The target is a toxin of the RelE/ParE family, from a type II toxin-antitoxin system of Verrucomicrobiaceae. Its site combines the edge of a β-strand with the faces of neighboring helices. The binder is a nanobody of 113 residues, numbered sequentially along its chain and not by an antibody scheme.

Target sequence: MAFRFELIHHPKASIDYLDAKAYFNEIDPDLAKLFEDDFRTALRGLASGRSSTHLYTSGSTLRWVKLRRFSHKVYFDSVDDGQRLILAVVSGKRHPRTILQMLRRRHRSP

Starting nanobody: QVQLQESGGGLVQPGGSLRLSCAASGTTSRLMNMGWYRQAPGKERELVASILFAGITLYAESVEGRFTISRDNVKNTLYLQMNSLKPEDTAMYYCRDKERKSWGQGTQVTVSS

Modelled complex:
Amino acid sequence: MAFRFELIHHPKASIDYLDAKAYFNEIDPDLAKLFEDDFRTALRGLASGRSSTHLYTSGSTLRWVKLRRFSHKVYFDSVDDGQRLILAVVSGKRHPRTILQMLRRRHRSP
Amino acid sequence: QVQLQESGGGLVQPGGSLRLSCAASGTTSRLMNMGWYRQAPGKERELVASILFAGITLYAESVEGRFTISRDNVKNTLYLQMNSLKPEDTAMYYCRDKERKSWGQGTQVTVSS
Repeated sequence: MAFRFELIHHPKASIDYLDAKAYFNEIDPDLAKLFEDDFRTALRGLASGRSSTHLYTSGSTLRWVKLRRFSHKVYFDSVDDGQRLILAVVSGKRHPRTILQMLRRRHRSP
Repeated sequence: QVQLQESGGGLVQPGGSLRLSCAASGTTSRLMNMGWYRQAPGKERELVASILFAGITLYAESVEGRFTISRDNVKNTLYLQMNSLKPEDTAMYYCRDKERKSWGQGTQVTVSS
């Protein structure tokens, strides 16, 4: 199946992912592998256009998808010519206001 | 600006292997958002493999398990290892810098018995 969207990522989204994976790896390496599998599945869904995505807040174009077995959300925005820019990977336990501030900062400085 | 130069294509029999290389020049910045695309005659250009986050890769279903994308940051070179090649893998293969929206000129891969 051809992918509909080209994925790109903000450098700090990479750090988000690595921090989350390291956290789970210290608990149980098998948990880190499950996290990576869920993350890859979420990215495939974003690239294919088959995932249900959710608007972050009114007045914004920012959207997110949740990992299947983890509370983490992958935040993104649609940018030029069918590209989806992955901005952050954040635990569902984070406060919404701090997430919005972070997303706005990252979007302005890709 | 970045310039991308593919190499490593050629004629190979079914079941064979090839390694494609994409040398990047004209930038000292890291090569983060990279991918390999291919286009067969009469078909649209399609993503083959993408390298995104530290070691996270995506593959087209038709090549998963047979192709491996990798990157050498010291050489600023992107690779595509293609194993167990099939006639349907015949295409022009292109290196893509997704962030800078740059394409290489392509390298032809032909798999025929």

At the outset, the binder's CDR1 lies against the target strand around Ile8 and His9. CDR2 reaches the helices that carry Ser14, Tyr17, Phe39, Leu43 and Arg44, while CDR3 meets Glu6, Asp80 and Gln83. Every structure here is a model, and the effect of each change on binding is calculated, not measured. Each candidate is compared with the template, the best design up to that point.

The first candidate is p.Phe53Tyr + p.Leu58Ile, both in CDR2. The predicted verdict is a loss. Binder Phe53 nestles among the target's His9, Ala13, Ser14, Phe39, Leu43 and Ile86, whereas tyrosine retains only Ser14, perhaps because its hydroxyl is unwelcome in this largely nonpolar pocket. Isoleucine at 58 keeps target Leu43 but exchanges Arg44 for Phe3. Either change could contribute.

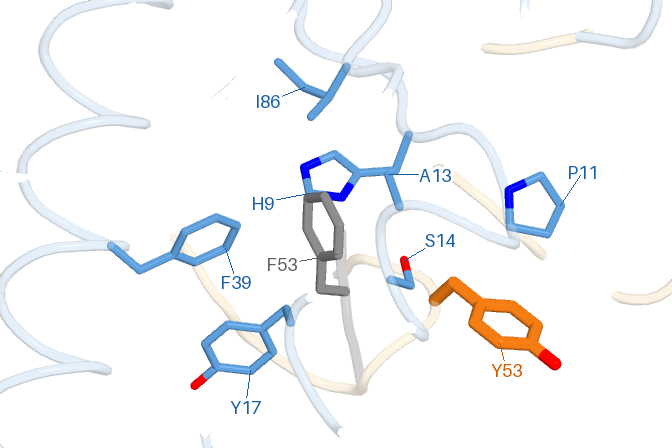
The p.Phe53Tyr change near target His9, Ser14 and Phe39, with the old side chain gray, the new one orange and target residues blue. The close-ups each come from a single predicted structure, whose polar contacts are dashed; the text counts only contacts that most of the models share.

The p.Asn33Asp + p.Ala54Gly candidate is built from the same template and is predicted to be the stronger binder. In CDR1, Asp33 preserves the asparagine's hydrogen bonds to the side chain and backbone of target His9, and adds close packing against it. In CDR2, Gly54 gives up the alanine's contact with target Leu18, while binder Leu52 and Ile56 now reach target Leu43. Removing a methyl group may let the loop settle closer, though the credit cannot be divided. Both changes enter the template.

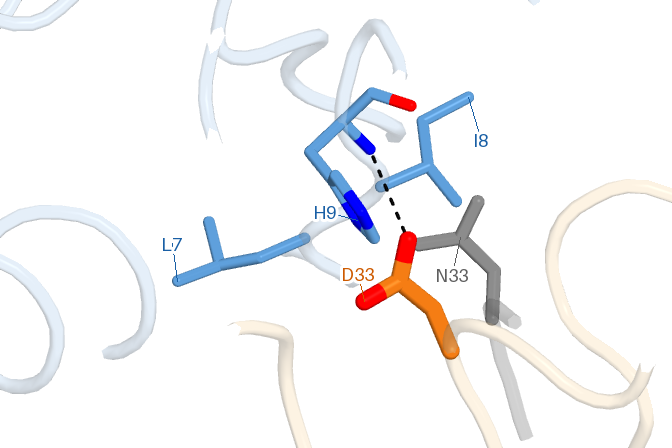
The p.Asn33Asp change beside target Leu7, Ile8 and His9.

Predicted affinity after p.Asp33Ile + p.Lys101Tyr is greatly reduced. An isoleucine side chain cannot hydrogen-bond to target His9, and tyrosine lacks the charge for the salt bridge that Lys101, in CDR3, makes with target Asp81 in this template. Neither new residue holds a lasting contact, so the candidate gives up polar anchors in separate loops.

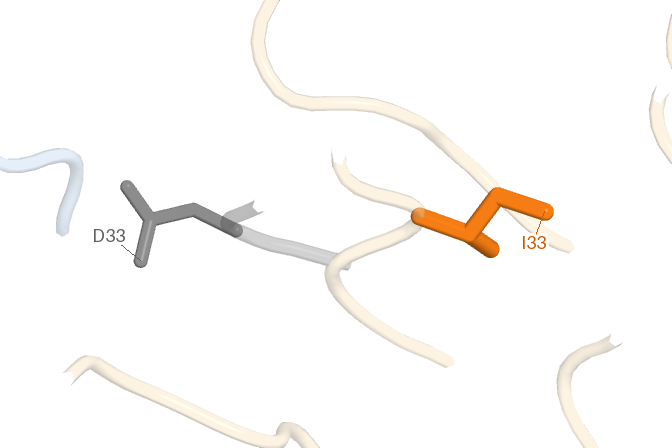
The p.Asp33Ile change, with the old binder laid onto the new pose and no target residue near enough to draw.

The p.Thr57Tyr + p.Leu58Ile candidate is expected to bind far more weakly than the template. At CDR2 position 57, the large ring only grazes target Arg40, just as threonine does. Ile58 again trades Arg44 for Phe3, and binder Asp33 loses its bond to the backbone of target His9. The disturbance thus extends beyond the altered loop.

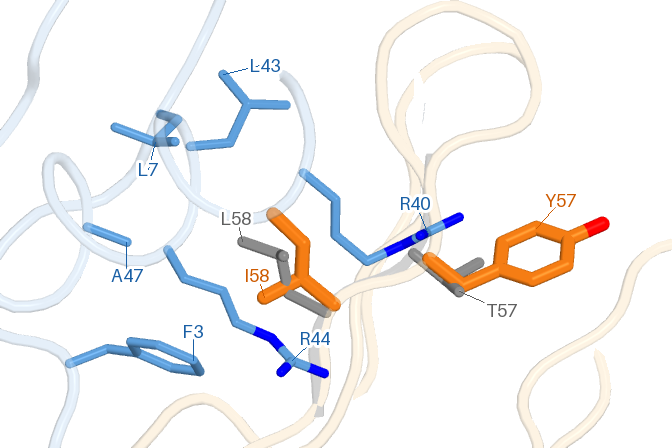
The p.Thr57Tyr + p.Leu58Ile changes near target Phe3, Arg40, Leu43 and Arg44.

Introducing p.Tyr59Glu leaves the modelled affinity about where it is. This CDR2 residue hydrogen-bonds to target Arg44 through its backbone, which glutamate does equally well. The new negative charge forms no salt bridge with the arginine, and the template is retained.

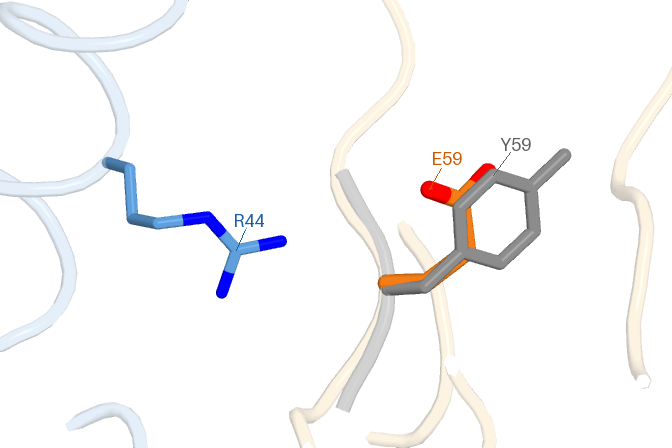
The p.Tyr59Glu change beside target Arg44.

Next comes p.Asp33Asn + p.Arg96Asn, for which the computed verdict is a loss. The restored Asn33 reproduces the aspartate's contacts with target Ile8 and His9. In CDR3, however, the short, neutral Asn96 cannot replace the salt bridge from Arg96 to target Glu6. That missing charge pair is the likelier cause, although the reversion at 33 may share in it.

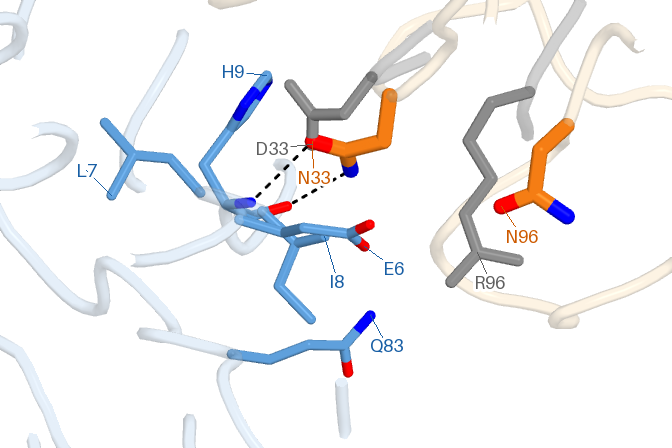
The p.Asp33Asn + p.Arg96Asn changes near target Glu6, Ile8 and His9.

Built on the template, p.Asp33Asn + p.Lys101Tyr is predicted to be the weaker binder. This time Asn33 rests against target His9 without hydrogen-bonding to it. Tyr101 abandons the salt bridge to target Asp81 and merely brushes Ile8. The penalty is smaller than when Tyr101 accompanies Ile33, suggesting that asparagine suits position 33 better than isoleucine.

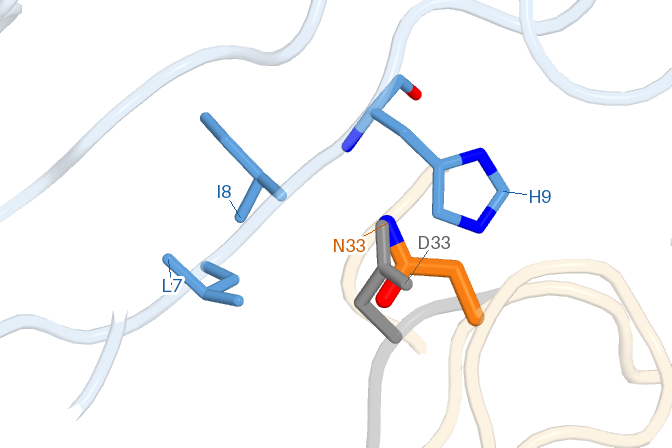
The p.Asp33Asn change beside target Leu7, Ile8 and His9.

With p.Phe53Glu + p.Lys98Arg, computed affinity is reduced. Glu53, like the earlier tyrosine, touches only target Ser14, and burying a carboxylate beside Phe39 and Ile86 would probably be costly. In CDR3, Arg98 keeps the lysine's contacts with target Glu6 and Gln83, adding packing on Ile8 and a hydrogen bond to the Leu7 backbone. The vacated pocket appears to outweigh these additions.

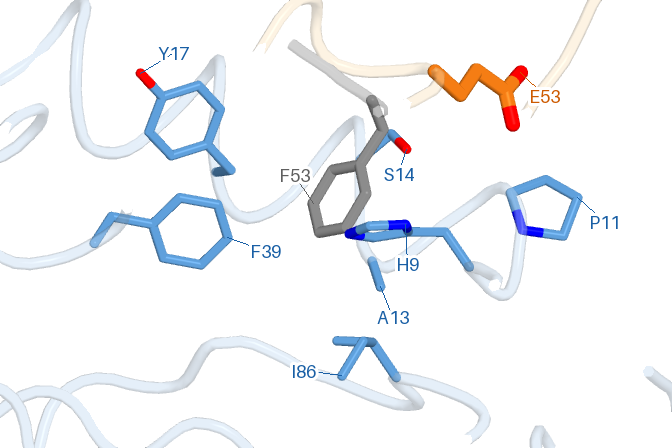
The p.Phe53Glu change near target His9, Ser14, Phe39 and Ile86.

The p.Ile56Leu + p.Leu58Glu candidate will presumably bind much more weakly than the template. Binder Ile56 spans target Tyr17, Glu36, Phe39, Arg40 and Leu43, and the differently branched leucine lets go of Tyr17 and Leu43. Glu58 also leaves Leu43 and only skims Arg40 and Arg44, despite their opposite charge. This helix face seems to reward nonpolar fit over charge matching.

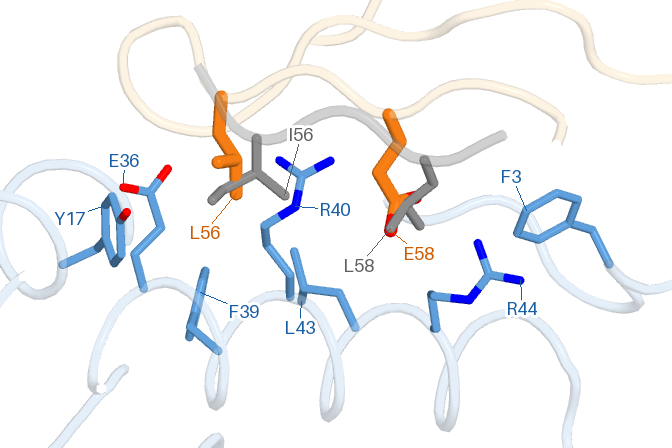
The p.Ile56Leu + p.Leu58Glu changes near target Tyr17, Phe39, Arg40, Leu43 and Arg44.

Introducing p.Lys101Leu lowers the predicted affinity. The salt bridge to target Asp81 disappears, leucine finds no stable partner, and binder Asp33 slips from the backbone of target His9. Because this change is made alone, it directly supports lysine at 101, plausibly for its charge, in keeping with both Tyr101 candidates.

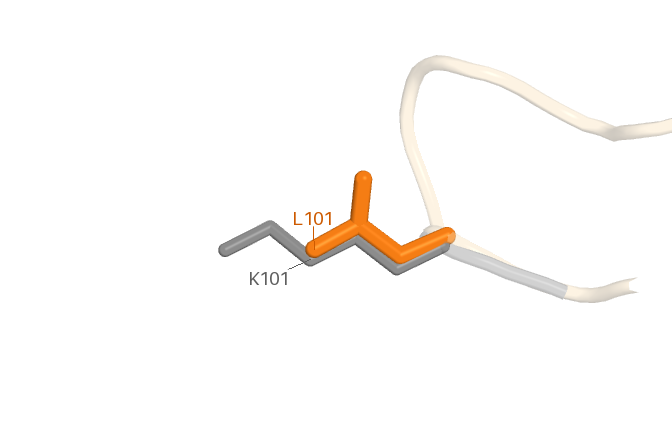
The p.Lys101Leu change, with the old binder superposed on the new pose and no target residue within drawing range.

For p.Asp33His + p.Phe53Val, the predicted verdict is neutral. His33 maintains the hydrogen bonds to target His9, so a negative charge is not essential for them. Val53, though smaller than phenylalanine, stays in the pocket against target His9, Ala13, Ser14, Phe39 and Leu43. Set beside tyrosine and glutamate, this suggests that nonpolar character matters more than a ring, although the paired changes could offset each other. The template stands.

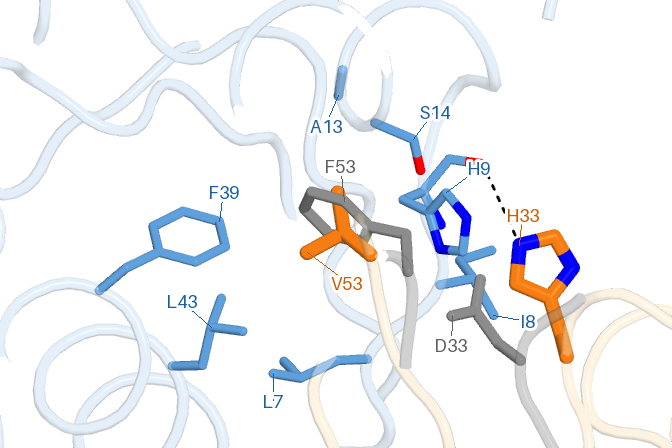
The p.Asp33His + p.Phe53Val changes among target Ile8, His9, Ser14, Phe39 and Leu43.

The p.Met32Asn candidate, altered in CDR1, is computed to be neither stronger nor weaker than the template. Methionine lies against target His9, while the shorter asparagine scarcely reaches it. This packing seems to contribute little, and the change is not kept.

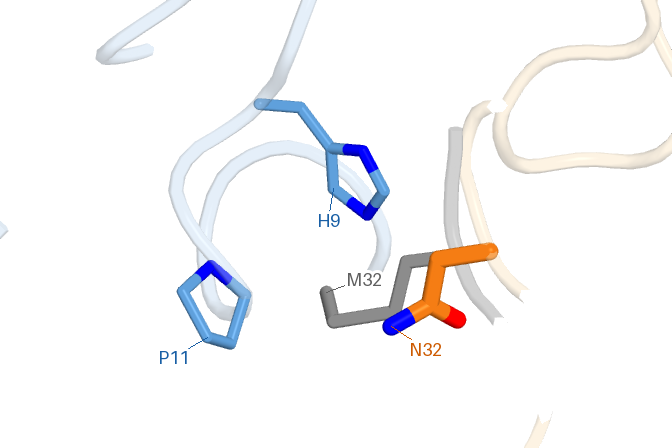
The p.Met32Asn change near target His9 and Pro11.

Modelled affinity after p.Leu52Tyr + p.Arg96Gln is sharply reduced. In CDR2, Leu52 lies between target Leu7 and Leu43, but the bulkier tyrosine keeps only Leu7. Gln96 forfeits the salt bridge to target Glu6, and although binder Lys98 takes over that pairing, Asp33 loses much of its hold on Ile8 and His9. Crowding at 52 and lost charge at 96 may both be responsible.

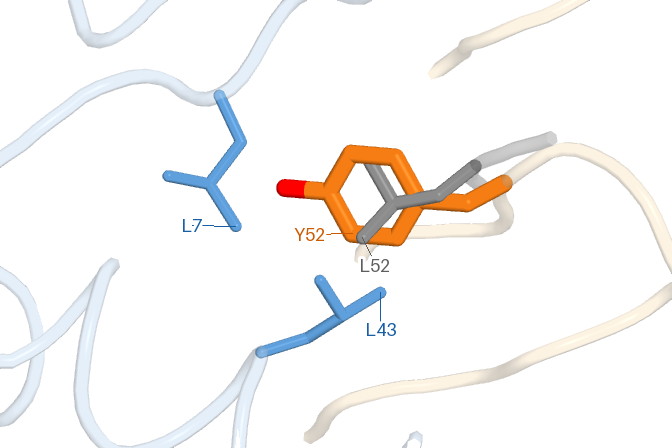
The p.Leu52Tyr change beside target Leu7 and Leu43.

The p.Gly54Leu + p.Leu58Gly candidate is expected to bind far more weakly than the template. It yields no reliable model of the complex, so its contacts cannot be read. Judging from the template, leucine at 54 may crowd target Ser14, Tyr17 and Leu18, while glycine at 58 removes the side chain that covers Leu43 and Arg44.

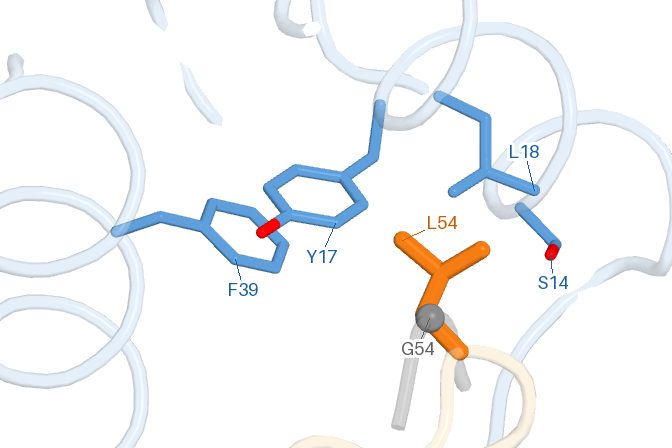
The p.Gly54Leu change near target Ser14, Tyr17, Leu18 and Phe39, with the candidate laid onto the template's pose.

Introducing p.Lys98Phe raises the predicted affinity. Like lysine, Phe98 lies against target Glu6 and hydrogen-bonds through its backbone to Gln83, while binder Arg96 now packs against Glu6 as well as pairing with its charge. The contacts differ too little to explain the gain fully, but a rigid ring may be a better neighbor for that salt bridge than another flexible cation. This candidate becomes the template.

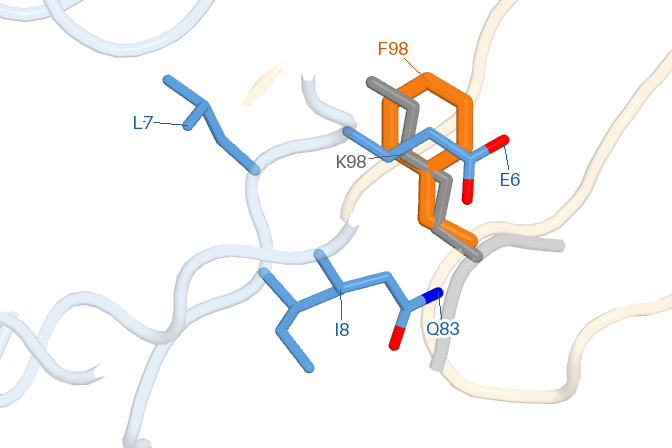
The p.Lys98Phe change near target Glu6, Leu7, Ile8 and Gln83.

The next candidate, p.Met32His, receives a neutral computed verdict. Histidine leans on target His9 much as methionine does. Together with the asparagine result, this marks binder position 32 as tolerant, and methionine stays.

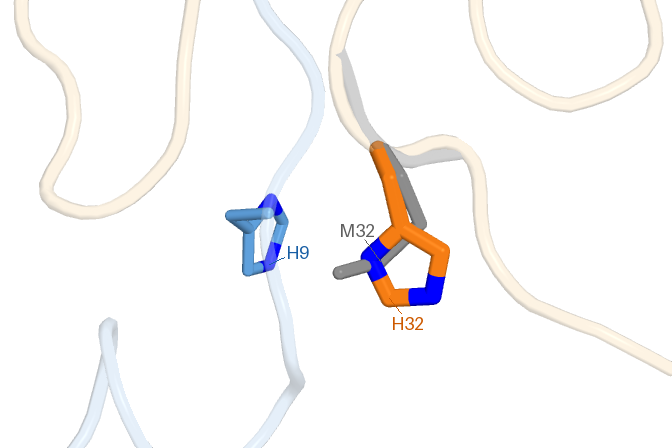
The p.Met32His change beside target His9.

Derived from the Phe98 template, p.Asp33Ile + p.Ile56Phe is predicted to be the weaker binder. Ile33 here packs against target Ile8 and His9 but again supplies no hydrogen bond. Phe56 holds target Phe39, Arg40 and Leu43, exchanging Glu36 for Tyr17. With packing broadly preserved, the lost polar bonds are the more evident explanation, though a cost from the larger ring cannot be excluded.

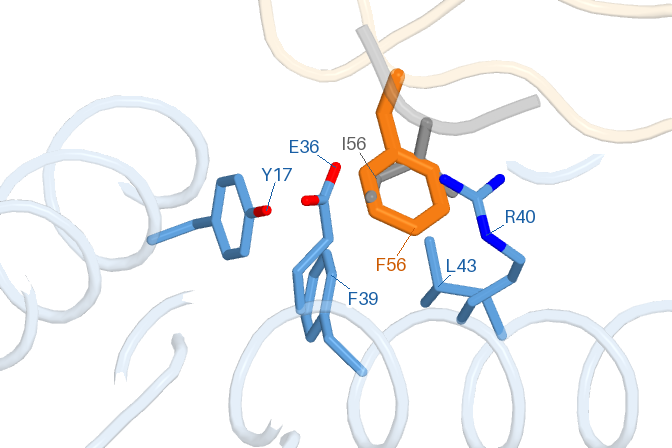
The p.Ile56Phe change among target Tyr17, Glu36, Phe39, Arg40 and Leu43.

Predicted affinity after p.Tyr59Phe is essentially unchanged. Removing the hydroxyl leaves the backbone hydrogen bond to target Arg44 intact. As with glutamate, the side chain seems to matter little when the main chain makes the contact, and the template keeps its tyrosine.

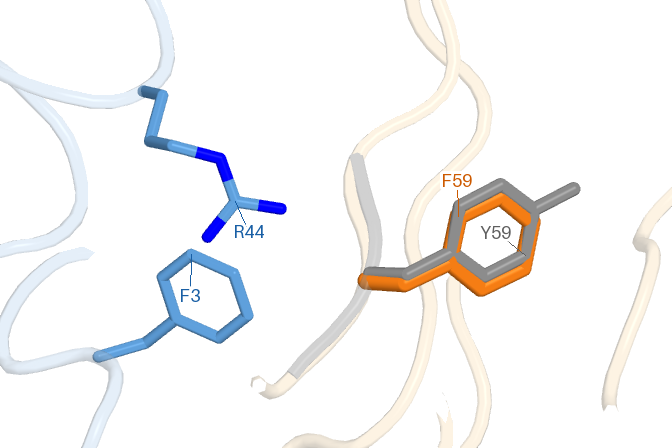
The p.Tyr59Phe change near target Phe3 and Arg44.

The p.Gly54Val + p.Phe98Trp candidate will presumably bind far more weakly than the template. Val54 presses on target Ser14, Tyr17 and Leu18, which glycine only skirts, and Trp98 adds Leu7 to the contacts of phenylalanine. Binder Asp33, meanwhile, loses its packing on target His9. More contact need not mean a better fit: valine may strain the loop, as is suspected for leucine at 54, but the larger tryptophan may also contribute.

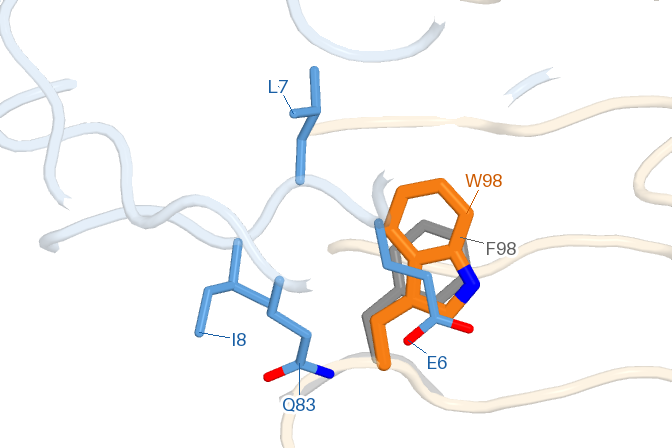
The p.Phe98Trp change near target Glu6, Leu7, Ile8 and Gln83.

The best design overall is therefore p.Asn33Asp + p.Ala54Gly + p.Lys98Phe. It is predicted to bind far better than the starting nanobody, and its interface is modelled with confidence.

Final nanobody: QVQLQESGGGLVQPGGSLRLSCAASGTTSRLMDMGWYRQAPGKERELVASILFGGITLYAESVEGRFTISRDNVKNTLYLQMNSLKPEDTAMYYCRDFERKSWGQGTQVTVSS

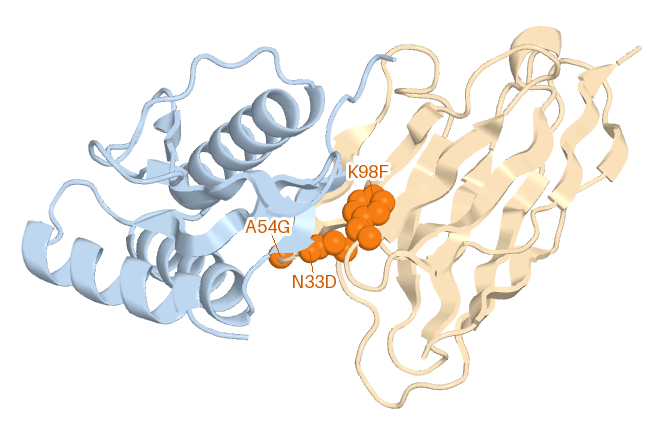
The final complex, with the target pale blue, the binder pale orange and the side chains that differ from the start shown as orange spheres.

Along the target's strand and its acidic surroundings, the predictions favor polar anchors. Binder position 33 should hydrogen-bond to target His9, as aspartate does and histidine can. Arg96 should pair with target Glu6, and Lys101 with Asp80 or Asp81, the partner varying between models. Beside them, phenylalanine is preferred to lysine at 98, the only gain traced to a single change.

Against the helices, the predictions favor well-fitted nonpolar side chains: Phe53, or possibly valine, in the pocket by target Phe39 and Ile86, Ile56 and Leu58 over target Leu43, and Leu52 against target Leu7. Glycine is favored at 54, where room appears scarce. Binder positions 32 and 59 accept the substitutions tried without benefit.

The predictions argue against losing the charge at 96 or 101, placing isoleucine at 33, putting polar groups at 53, replacing Leu58, and adding bulk at 52, 54 or 57. Apart from the case of Lys101, these cautions rest on paired changes and are correspondingly less certain.